# Fitting an antibody to a barstar-domain surface

A surface that mixes exposed hydrophobic side chains with acids and bases poses a chemical problem: a binder must cover the greasy parts without burying charges unpaired. The target here, a barstar (barnase inhibitor) domain-containing protein from Planctomycetia, presents such a surface to an antibody Fv. None of these antibodies has been made or assayed, so every structure and outcome is a computed prediction.

Target: MGVAVFIVAEPSDRHFDLDVSGKALARSRLDSRKPGNGLRALDEFFSTSPDEAAAAYSDFLDEAPPPEGGFPPERWFAAADGLATVRALLAYLAANPTDTRNTQAVLDDLHDFERILTALDAAGVRWHLDIDY

Starting antibody: VH: EVQLLESGGDLIQPGGSLRLSCAASGVTISNYHMSWVRQAPGKGLEWVSIIYTDGDTDYADSVKGRFTISRDNSKNTLYLQMHSLRAEDTAVYYCARDLGKGGMDVWGKGTTVTVSS VL: DIVMTQSPSFLSASVGDRVTITCRASQGIEFLRAWYQQKPGKAPKLLIQAFGFLASGVPSRFSGSGSGTEFTLTISSLQPEDFATYYCQQRHLIVITFGQGTKVEIK

Modelled complex:
Amino acid sequence: MGVAVFIVAEPSDRHFDLDVSGKALARSRLDSRKPGNGLRALDEFFSTSPDEAAAAYSDFLDEAPPPEGGFPPERWFAAADGLATVRALLAYLAANPTDTRNTQAVLDDLHDFERILTALDAAGVRWHLDIDY
Amino acid sequence: EVQLLESGGDLIQPGGSLRLSCAASGVTISNYHMSWVRQAPGKGLEWVSIIYTDGDTDYADSVKGRFTISRDNSKNTLYLQMHSLRAEDTAVYYCARDLGKGGMDVWGKGTTVTVSS
Amino acid sequence: DIVMTQSPSFLSASVGDRVTITCRASQGIEFLRAWYQQKPGKAPKLLIQAFGFLASGVPSRFSGSGSGTEFTLTISSLQPEDFATYYCQQRHLIVITFGQGTKVEIK
């Protein structure tokens, strides 16, 4: 897999369809764009996942010991905050459709993220963003 | 032992073209992301391009449209095709195995490109 | 475009000193950062990987830390073989950016 951003939901007793891979969004350079009005940029929602950090240690990092103090704690964000950023980026692209390459694919990724974050918000479930290379 | 060996650096005039090669041994490069990084004389490192395991590519803005990264899996060799060369492209060019989150863990010795009239 | 500001550009130190090199980025992804060492005429060598892991074979006197817009490389007790140039690196999704480098020289 090349580069893709994806949503991680805080564990709960509910089930969500999180099987969305933001490949176009990852290449859009919109992730660092601050939308204004005090909203976070999309890249401010990234967090390490304990399972991914442990897998990186065991699979990709040779005999290196784990960091002192263990892996960084996982950070969780309100879905509403992420949703506000995604909607601001959708509005931005509507006004600036030539600012990204493959803009329709970027819009499709953002709409998928909006759908997922809307469901998480309604359920009171927190989230963070992650990336796969 | 994983080894990367660059070649094809030369002295060339502005506007010229050049193809760099990176021959790999001890590793199958199609199983890894691979990057080119350059270093101008007396200057720091500058990332140039990456080719991912699935064949997707990305480029630094300074070379986009002029440089093309590729690989030949049958020869286990990475390439950087350079066109419309400029004086600011003068650098030592390194190829590197790129682990993504794990960083660039294996580097070649570099090959020197000089663009001068 | 993320510009990484690495400081200091030059550092004069003695064997046994504690050395700290800092990178600042206006934004970025905290766990997609790395540090490299380069000696004259040689290729760079990976020191610190994602999540702050030491790369294979790197002595424990090297450590990486930081959060938000600032991250550091620390050498707890400088050794003669540590006189080199050090580069920070950050990935911002598809864009890879290096700091301008810090040359560590013998005092």

Numbering is sequential along each chain. Antibody residues are marked heavy or light; all others are the target's. Each step modifies the current lead, initially the starting antibody, and is compared with it.

## Step 1: tyrosine in place of light Phe53, serine in place of light Val95

Light Phe53, in CDR-L2, lies against Tyr57, Pro65, Pro66, Pro67 and Phe71; light Val95, in CDR-L3, grazes Arg29. The predicted effect is neutral, so the lead stays. Tyrosine keeps those contacts and adds Leu61, while serine leaves the target. The added hydroxyl seems to offer little.

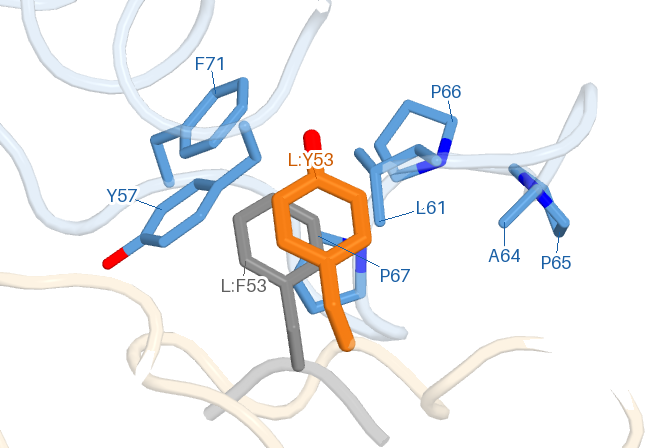
Tyrosine (orange) in place of light Phe53 (gray), with target Tyr57, Pro65 to Pro67 and Phe71 in blue. Each close-up shows one of several predicted models, with close polar atoms joined by dashes; the text counts only contacts that most of the models share.

## Step 2: tryptophan in place of light Phe53, lysine in place of light Arg91

Light Phe53 occupies that proline-rich patch, and light Arg91, in CDR-L3, rests on Tyr133. This pair is superior by the score and becomes the current lead. Tryptophan adds Ala64, lysine only brushes Tyr133, and heavy Lys101 gains a hydrogen bond to Thr48. A broader ring plausibly covers the prolines better, though either change could be responsible.

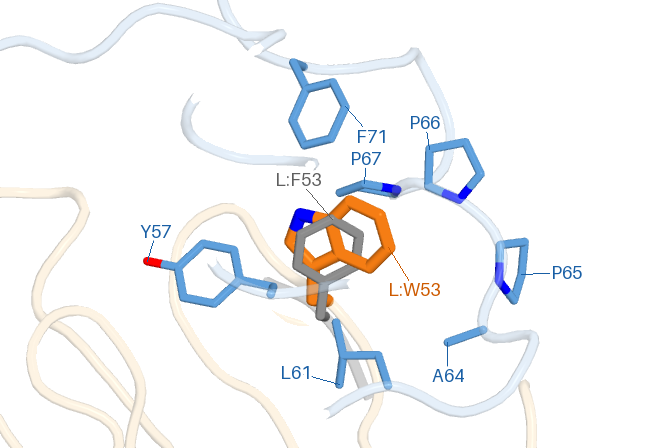
Tryptophan in place of light Phe53, near Tyr57, Ala64, Pro66 and Phe71.

## Step 3: phenylalanine in place of heavy Tyr59, proline in place of light Leu32

Heavy Tyr59, in CDR-H2, makes no lasting contact; light Leu32, in CDR-L1, meets Tyr133. The predicted effect is negative. Phenylalanine remains uninvolved, and proline only skims Ile131 and Tyr133. Light Gln27 and light Ile29 also lose contacts, suggesting that proline distorts their loop.

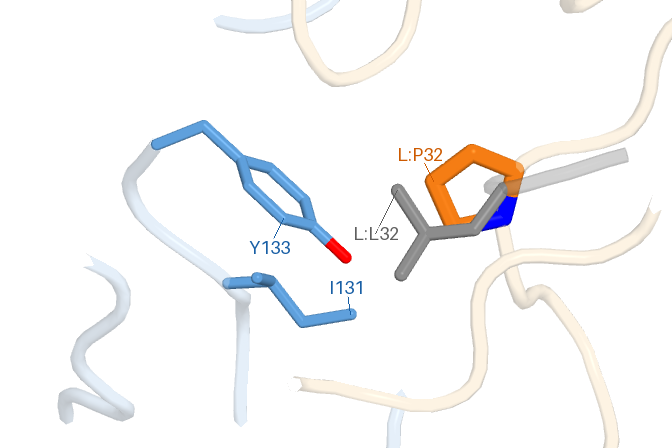
Proline in place of light Leu32, beside Ile131 and Tyr133.

## Step 4: alanine in place of heavy Gly100, tyrosine in place of light Phe31

Heavy Gly100, in CDR-H3, grazes Tyr133. Light Phe31, in CDR-L1, nestles against Phe46, Ser47, Thr48 and Ile131. The variant is inferior by the score. Alanine adds no contact; tyrosine hydrogen-bonds to Asp130 but loses Phe46 and Ile131. That bond may not repay the lost hydrophobic burial.

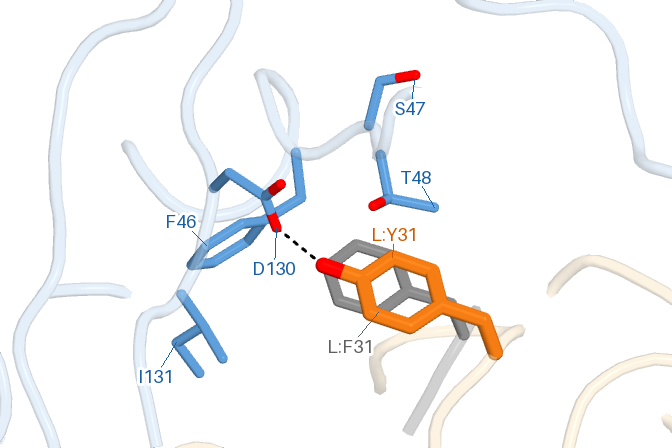
Tyrosine in place of light Phe31, among Phe46, Thr48, Asp130 and Ile131.

## Step 5: serine in place of light Phe31, tyrosine in place of light Trp53

Light Phe31 fills the Phe46 site, while light Trp53 spans Tyr57, Ala64 to Pro67 and Phe71. Shrinking both has a negative predicted effect. Serine just reaches Thr48, and tyrosine retains only Tyr57, Pro67 and Phe71. Reduced nonpolar coverage is the likely cost.

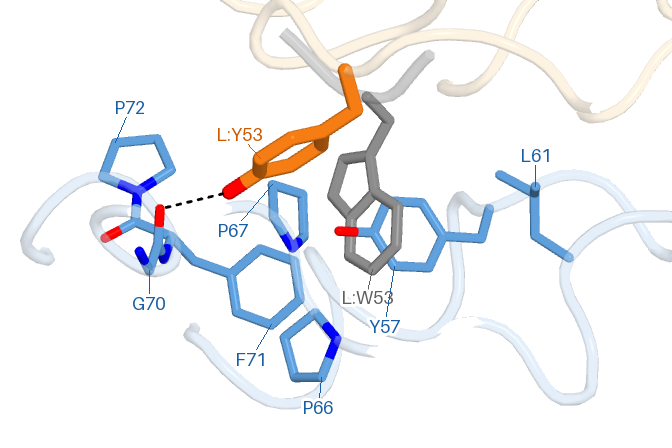
Tyrosine in place of light Trp53, near Tyr57, Pro67 and Phe71.

## Step 6: glutamate in place of heavy Asp56, arginine in place of heavy Lys101

Heavy Asp56, in CDR-H2, pairs with Arg27. Heavy Lys101, in CDR-H3, forms a salt bridge with Asp130, hydrogen-bonds to Thr48 and the Ile131 backbone, and lies along Tyr133. By the score, the result is far inferior. Glutamate keeps Arg27 and adds Lys23, but arginine retains only Asp130. Its broad guanidinium group probably fits poorly where lysine's compact amine serves several partners.

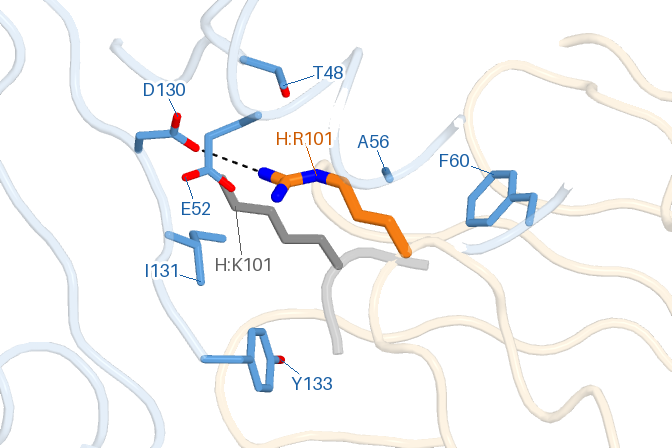
Arginine in place of heavy Lys101, near Thr48, Asp130, Ile131 and Tyr133.

## Step 7: serine in place of heavy Tyr52, threonine in place of heavy Gly100

Heavy Tyr52, in CDR-H2, covers Gly2, Val3 and Tyr133, which heavy Gly100 only brushes. The predicted effect is strongly negative. Serine loses all three contacts; threonine presses on Tyr133, and heavy Lys101 loses its Thr48 bond. Both the missing ring and crowding in CDR-H3 may contribute.

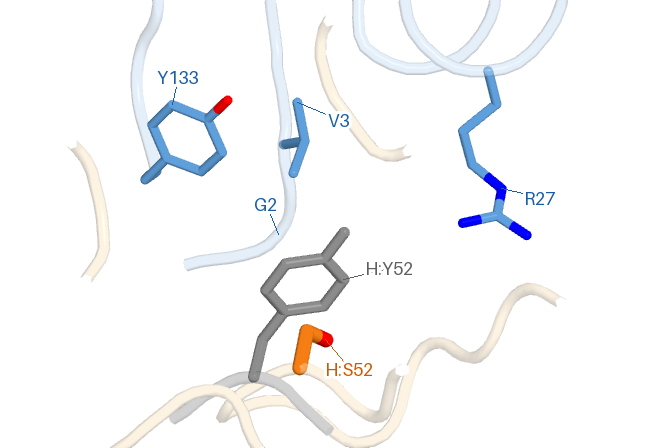
Serine in place of heavy Tyr52, with Gly2, Val3 and Tyr133.

## Step 8: serine in place of heavy Asp56, methionine in place of light Ile94

Heavy Asp56 pairs with Arg27, and light Ile94, in CDR-L3, touches Val3 and Arg27. The score is essentially level, and the lead is retained. Serine hydrogen-bonds to the Gly2 backbone, while methionine keeps only Arg27. The lost salt bridge appears dispensable, perhaps because heavy Asp58 also engages Arg27.

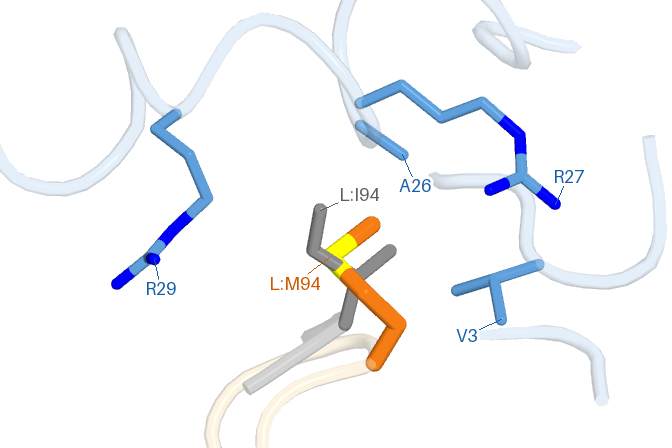
Methionine in place of light Ile94, near Val3 and Arg27.

## Step 9: tryptophan in place of heavy Tyr52, glutamate in place of heavy Arg97

Heavy Tyr52 contacts Gly2, Val3 and Tyr133; heavy Arg97, in CDR-H3, skims Phe60. The predicted effect is negligible, and neither change is kept. Tryptophan holds Val3 and Tyr133, while glutamate makes no lasting contact. Either aromatic ring seems adequate here.

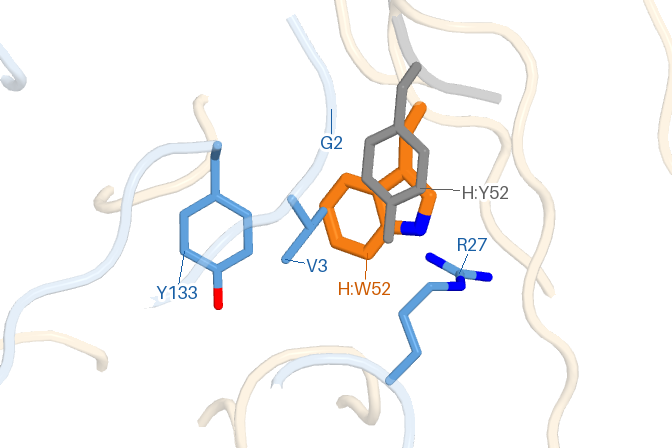
Tryptophan in place of heavy Tyr52, beside Val3 and Tyr133.

## Step 10: tyrosine in place of heavy His33, phenylalanine in place of heavy Asp105

Heavy His33, in CDR-H1, rests on Tyr133, and heavy Asp105, in CDR-H3, grazes Phe60. This design scores as inferior. Tyrosine adds backbone hydrogen bonds to Met1 and Tyr133, while phenylalanine finds no partner. Heavy Tyr32 and light Trp53 shed contacts, but the cause is unclear.

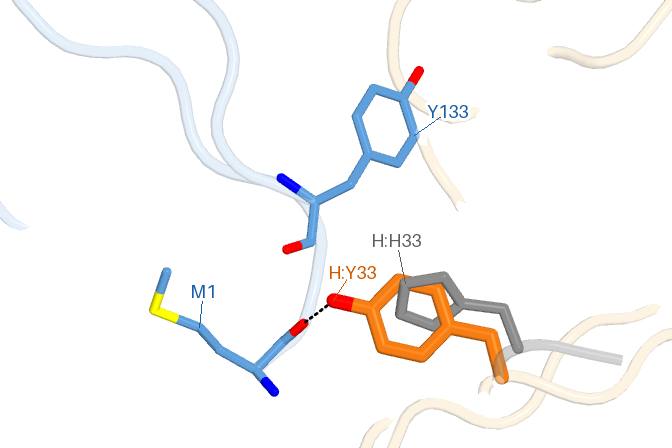
Tyrosine in place of heavy His33, with Met1 and Tyr133.

## Step 11: leucine in place of light Gln27, asparagine in place of light Phe51

Light Gln27, in CDR-L1, touches Ser32 and Asp43. Light Phe51, in CDR-L2, meets Thr48, Ala53, Phe71 and Pro72. The predicted effect is positive, and both changes join the current lead. Leucine additionally reaches Ala41 and Glu44; asparagine keeps Pro72 and hydrogen-bonds to the Gly70 backbone. Heavy Tyr32 also gains a bond to the Phe60 backbone. Wider packing and new polar anchors may both help.

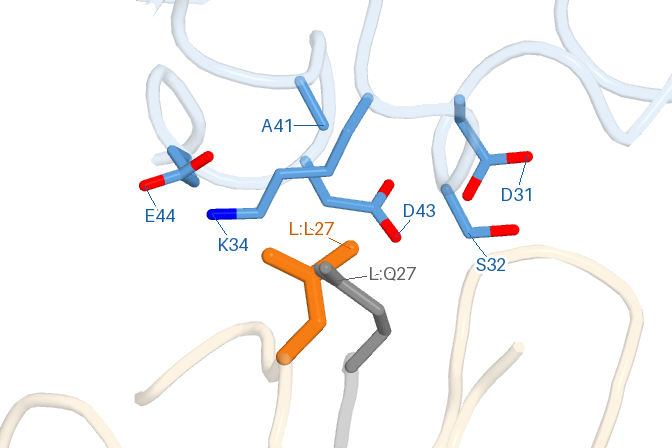
Leucine in place of light Gln27, near Ser32, Ala41, Asp43 and Glu44.

## Step 12: valine in place of light Phe31, asparagine in place of light His92

Light Phe31 now touches Phe71 alongside its earlier partners; light His92, in CDR-L3, brushes Asp31 and Asp43. The score rates the pair inferior. Asparagine stays marginal, and valine merely skims Thr48 and Tyr57. Hydrophobicity without reach seems insufficient.

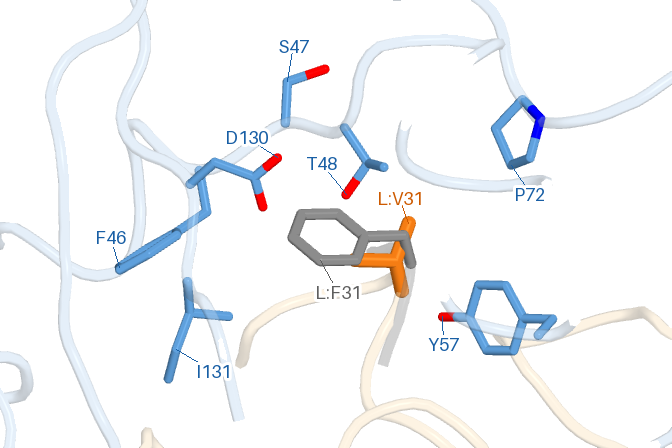
Valine in place of light Phe31, with Phe46, Thr48, Tyr57 and Ile131.

## Step 13: tyrosine in place of heavy Gly100, methionine in place of light Asn51

Heavy Gly100 grazes Tyr133, while light Asn51 bonds to the Gly70 backbone. Here the predicted effect is negative. Tyrosine contacts Val3, Ile131 and Tyr133, but the antibody shifts and CDR-H1 loses Phe60. Methionine cannot make the Gly70 bond. The added bulk may displace the interface.

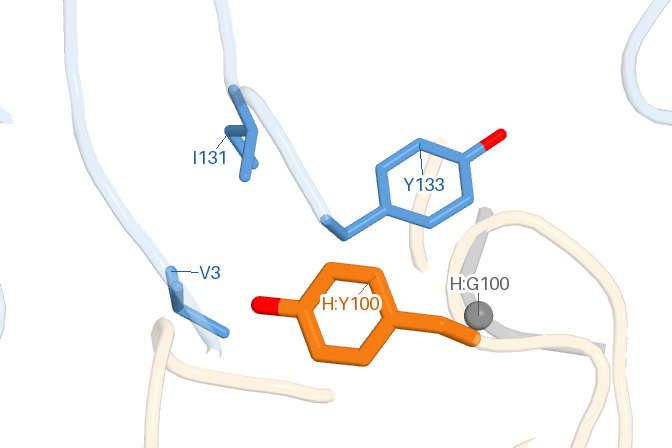
Tyrosine in place of heavy Gly100, among Val3, Ile131 and Tyr133.

## Step 14: methionine in place of heavy Lys101, leucine in place of light Trp53

Heavy Lys101 links Thr48, Asp130 and Ile131; light Trp53 now lies against Ala53, Pro66 and Phe71. The variant proves far inferior by the score. Uncharged methionine forfeits the salt bridge and hydrogen bonds, and leucine reaches only Tyr57 and Phe71. Two anchors are probably weakened together.

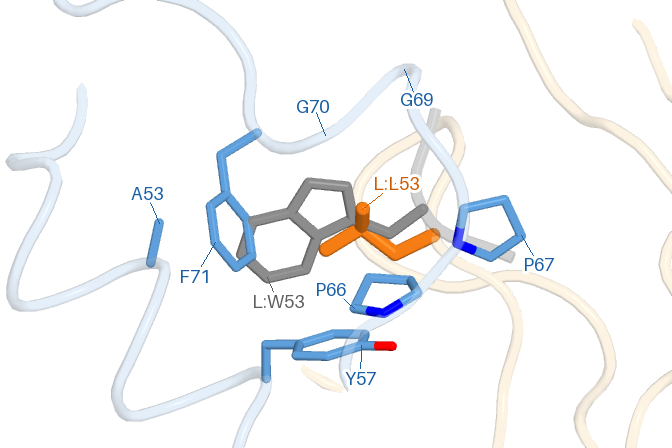
Leucine in place of light Trp53, near Tyr57, Pro66 and Phe71.

## Step 15: glycine in place of heavy Asp56, alanine in place of light Leu93

Heavy Asp56 pairs with Arg27. Light Leu93, in CDR-L3, contacts Val5, Ala26, Asp31, Phe46 and Ile131, and its backbone bonds to Tyr133. The score hardly moves, leaving the lead unchanged. Glycine gives up the salt bridge. Alanine keeps Ala26, Asp31 and the Tyr133 bond, and adds a backbone bond to Asp31. This and new Tyr57 contacts elsewhere may offset the losses.

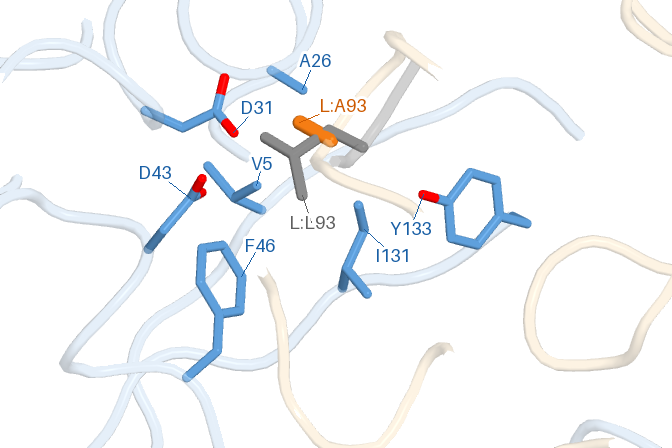
Alanine in place of light Leu93, near Ala26, Asp31 and Tyr133.

## Step 16: isoleucine in place of heavy Leu99, glycine in place of light Leu27

Heavy Leu99, in CDR-H3, touches Leu61; light Leu27 covers Ser32, Ala41, Asp43 and Glu44. The predicted effect is negative. Isoleucine adds Phe60, though CDR-H1 loosens its hold there, and glycine loses all four partners. Uncovering that patch is a plausible cost.

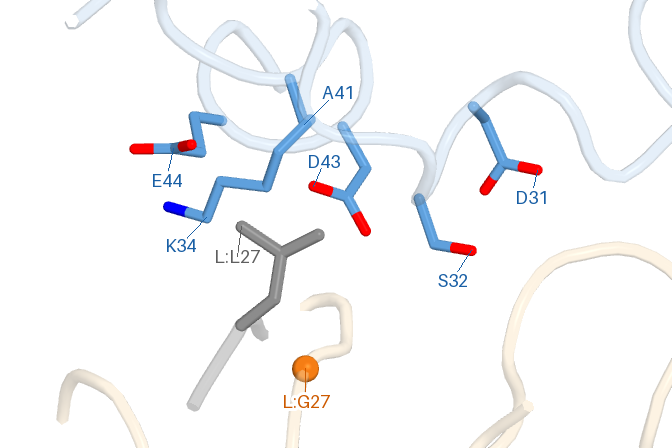
Glycine in place of light Leu27, with Ser32, Ala41, Asp43 and Glu44.

## What this target wants

The best design comes from step 11. It carries light Leu27, Asn51, Trp53 and Lys91, and is superior to the start by the score, with a confidently modelled interface.

Final antibody: VH: EVQLLESGGDLIQPGGSLRLSCAASGVTISNYHMSWVRQAPGKGLEWVSIIYTDGDTDYADSVKGRFTISRDNSKNTLYLQMHSLRAEDTAVYYCARDLGKGGMDVWGKGTTVTVSS VL: DIVMTQSPSFLSASVGDRVTITCRASLGIEFLRAWYQQKPGKAPKLLIQANGWLASGVPSRFSGSGSGTEFTLTISSLQPEDFATYYCQQKHLIVITFGQGTKVEIK

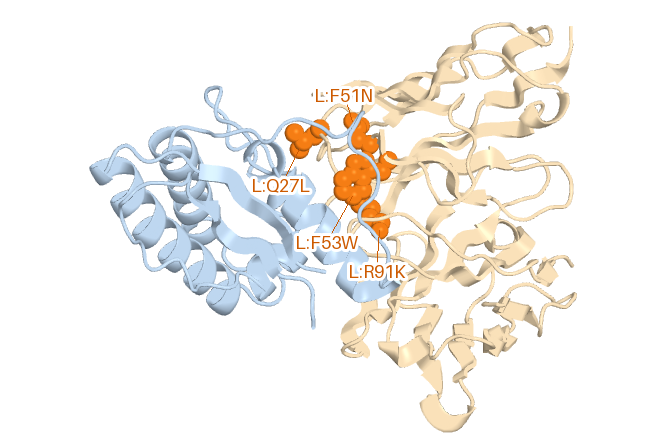
The final complex, with the target pale blue, the antibody pale orange and its changed side chains as orange spheres.

Because changes came in pairs, individual preferences are inferences. The predictions favor heavy Lys101 as the polar anchor among Thr48, Asp130 and Ile131, with glycine beside it at heavy 100. They favor phenylalanine at light 31 against Phe46 and Ile131, tryptophan at light 53 against Pro66 and Phe71, and a large aromatic at heavy 52 over Val3. Light Leu27 supplies packing near Ala41, and light Asn51 a hydrogen bond to the Gly70 backbone. Heavy 56 and light 93 to 95 appear more tolerant.

The predictions argue against shrinking the aromatic anchors, adding a hydroxyl to light Phe31, putting proline at light 32, enlarging heavy Gly100, or replacing heavy Lys101, even with arginine.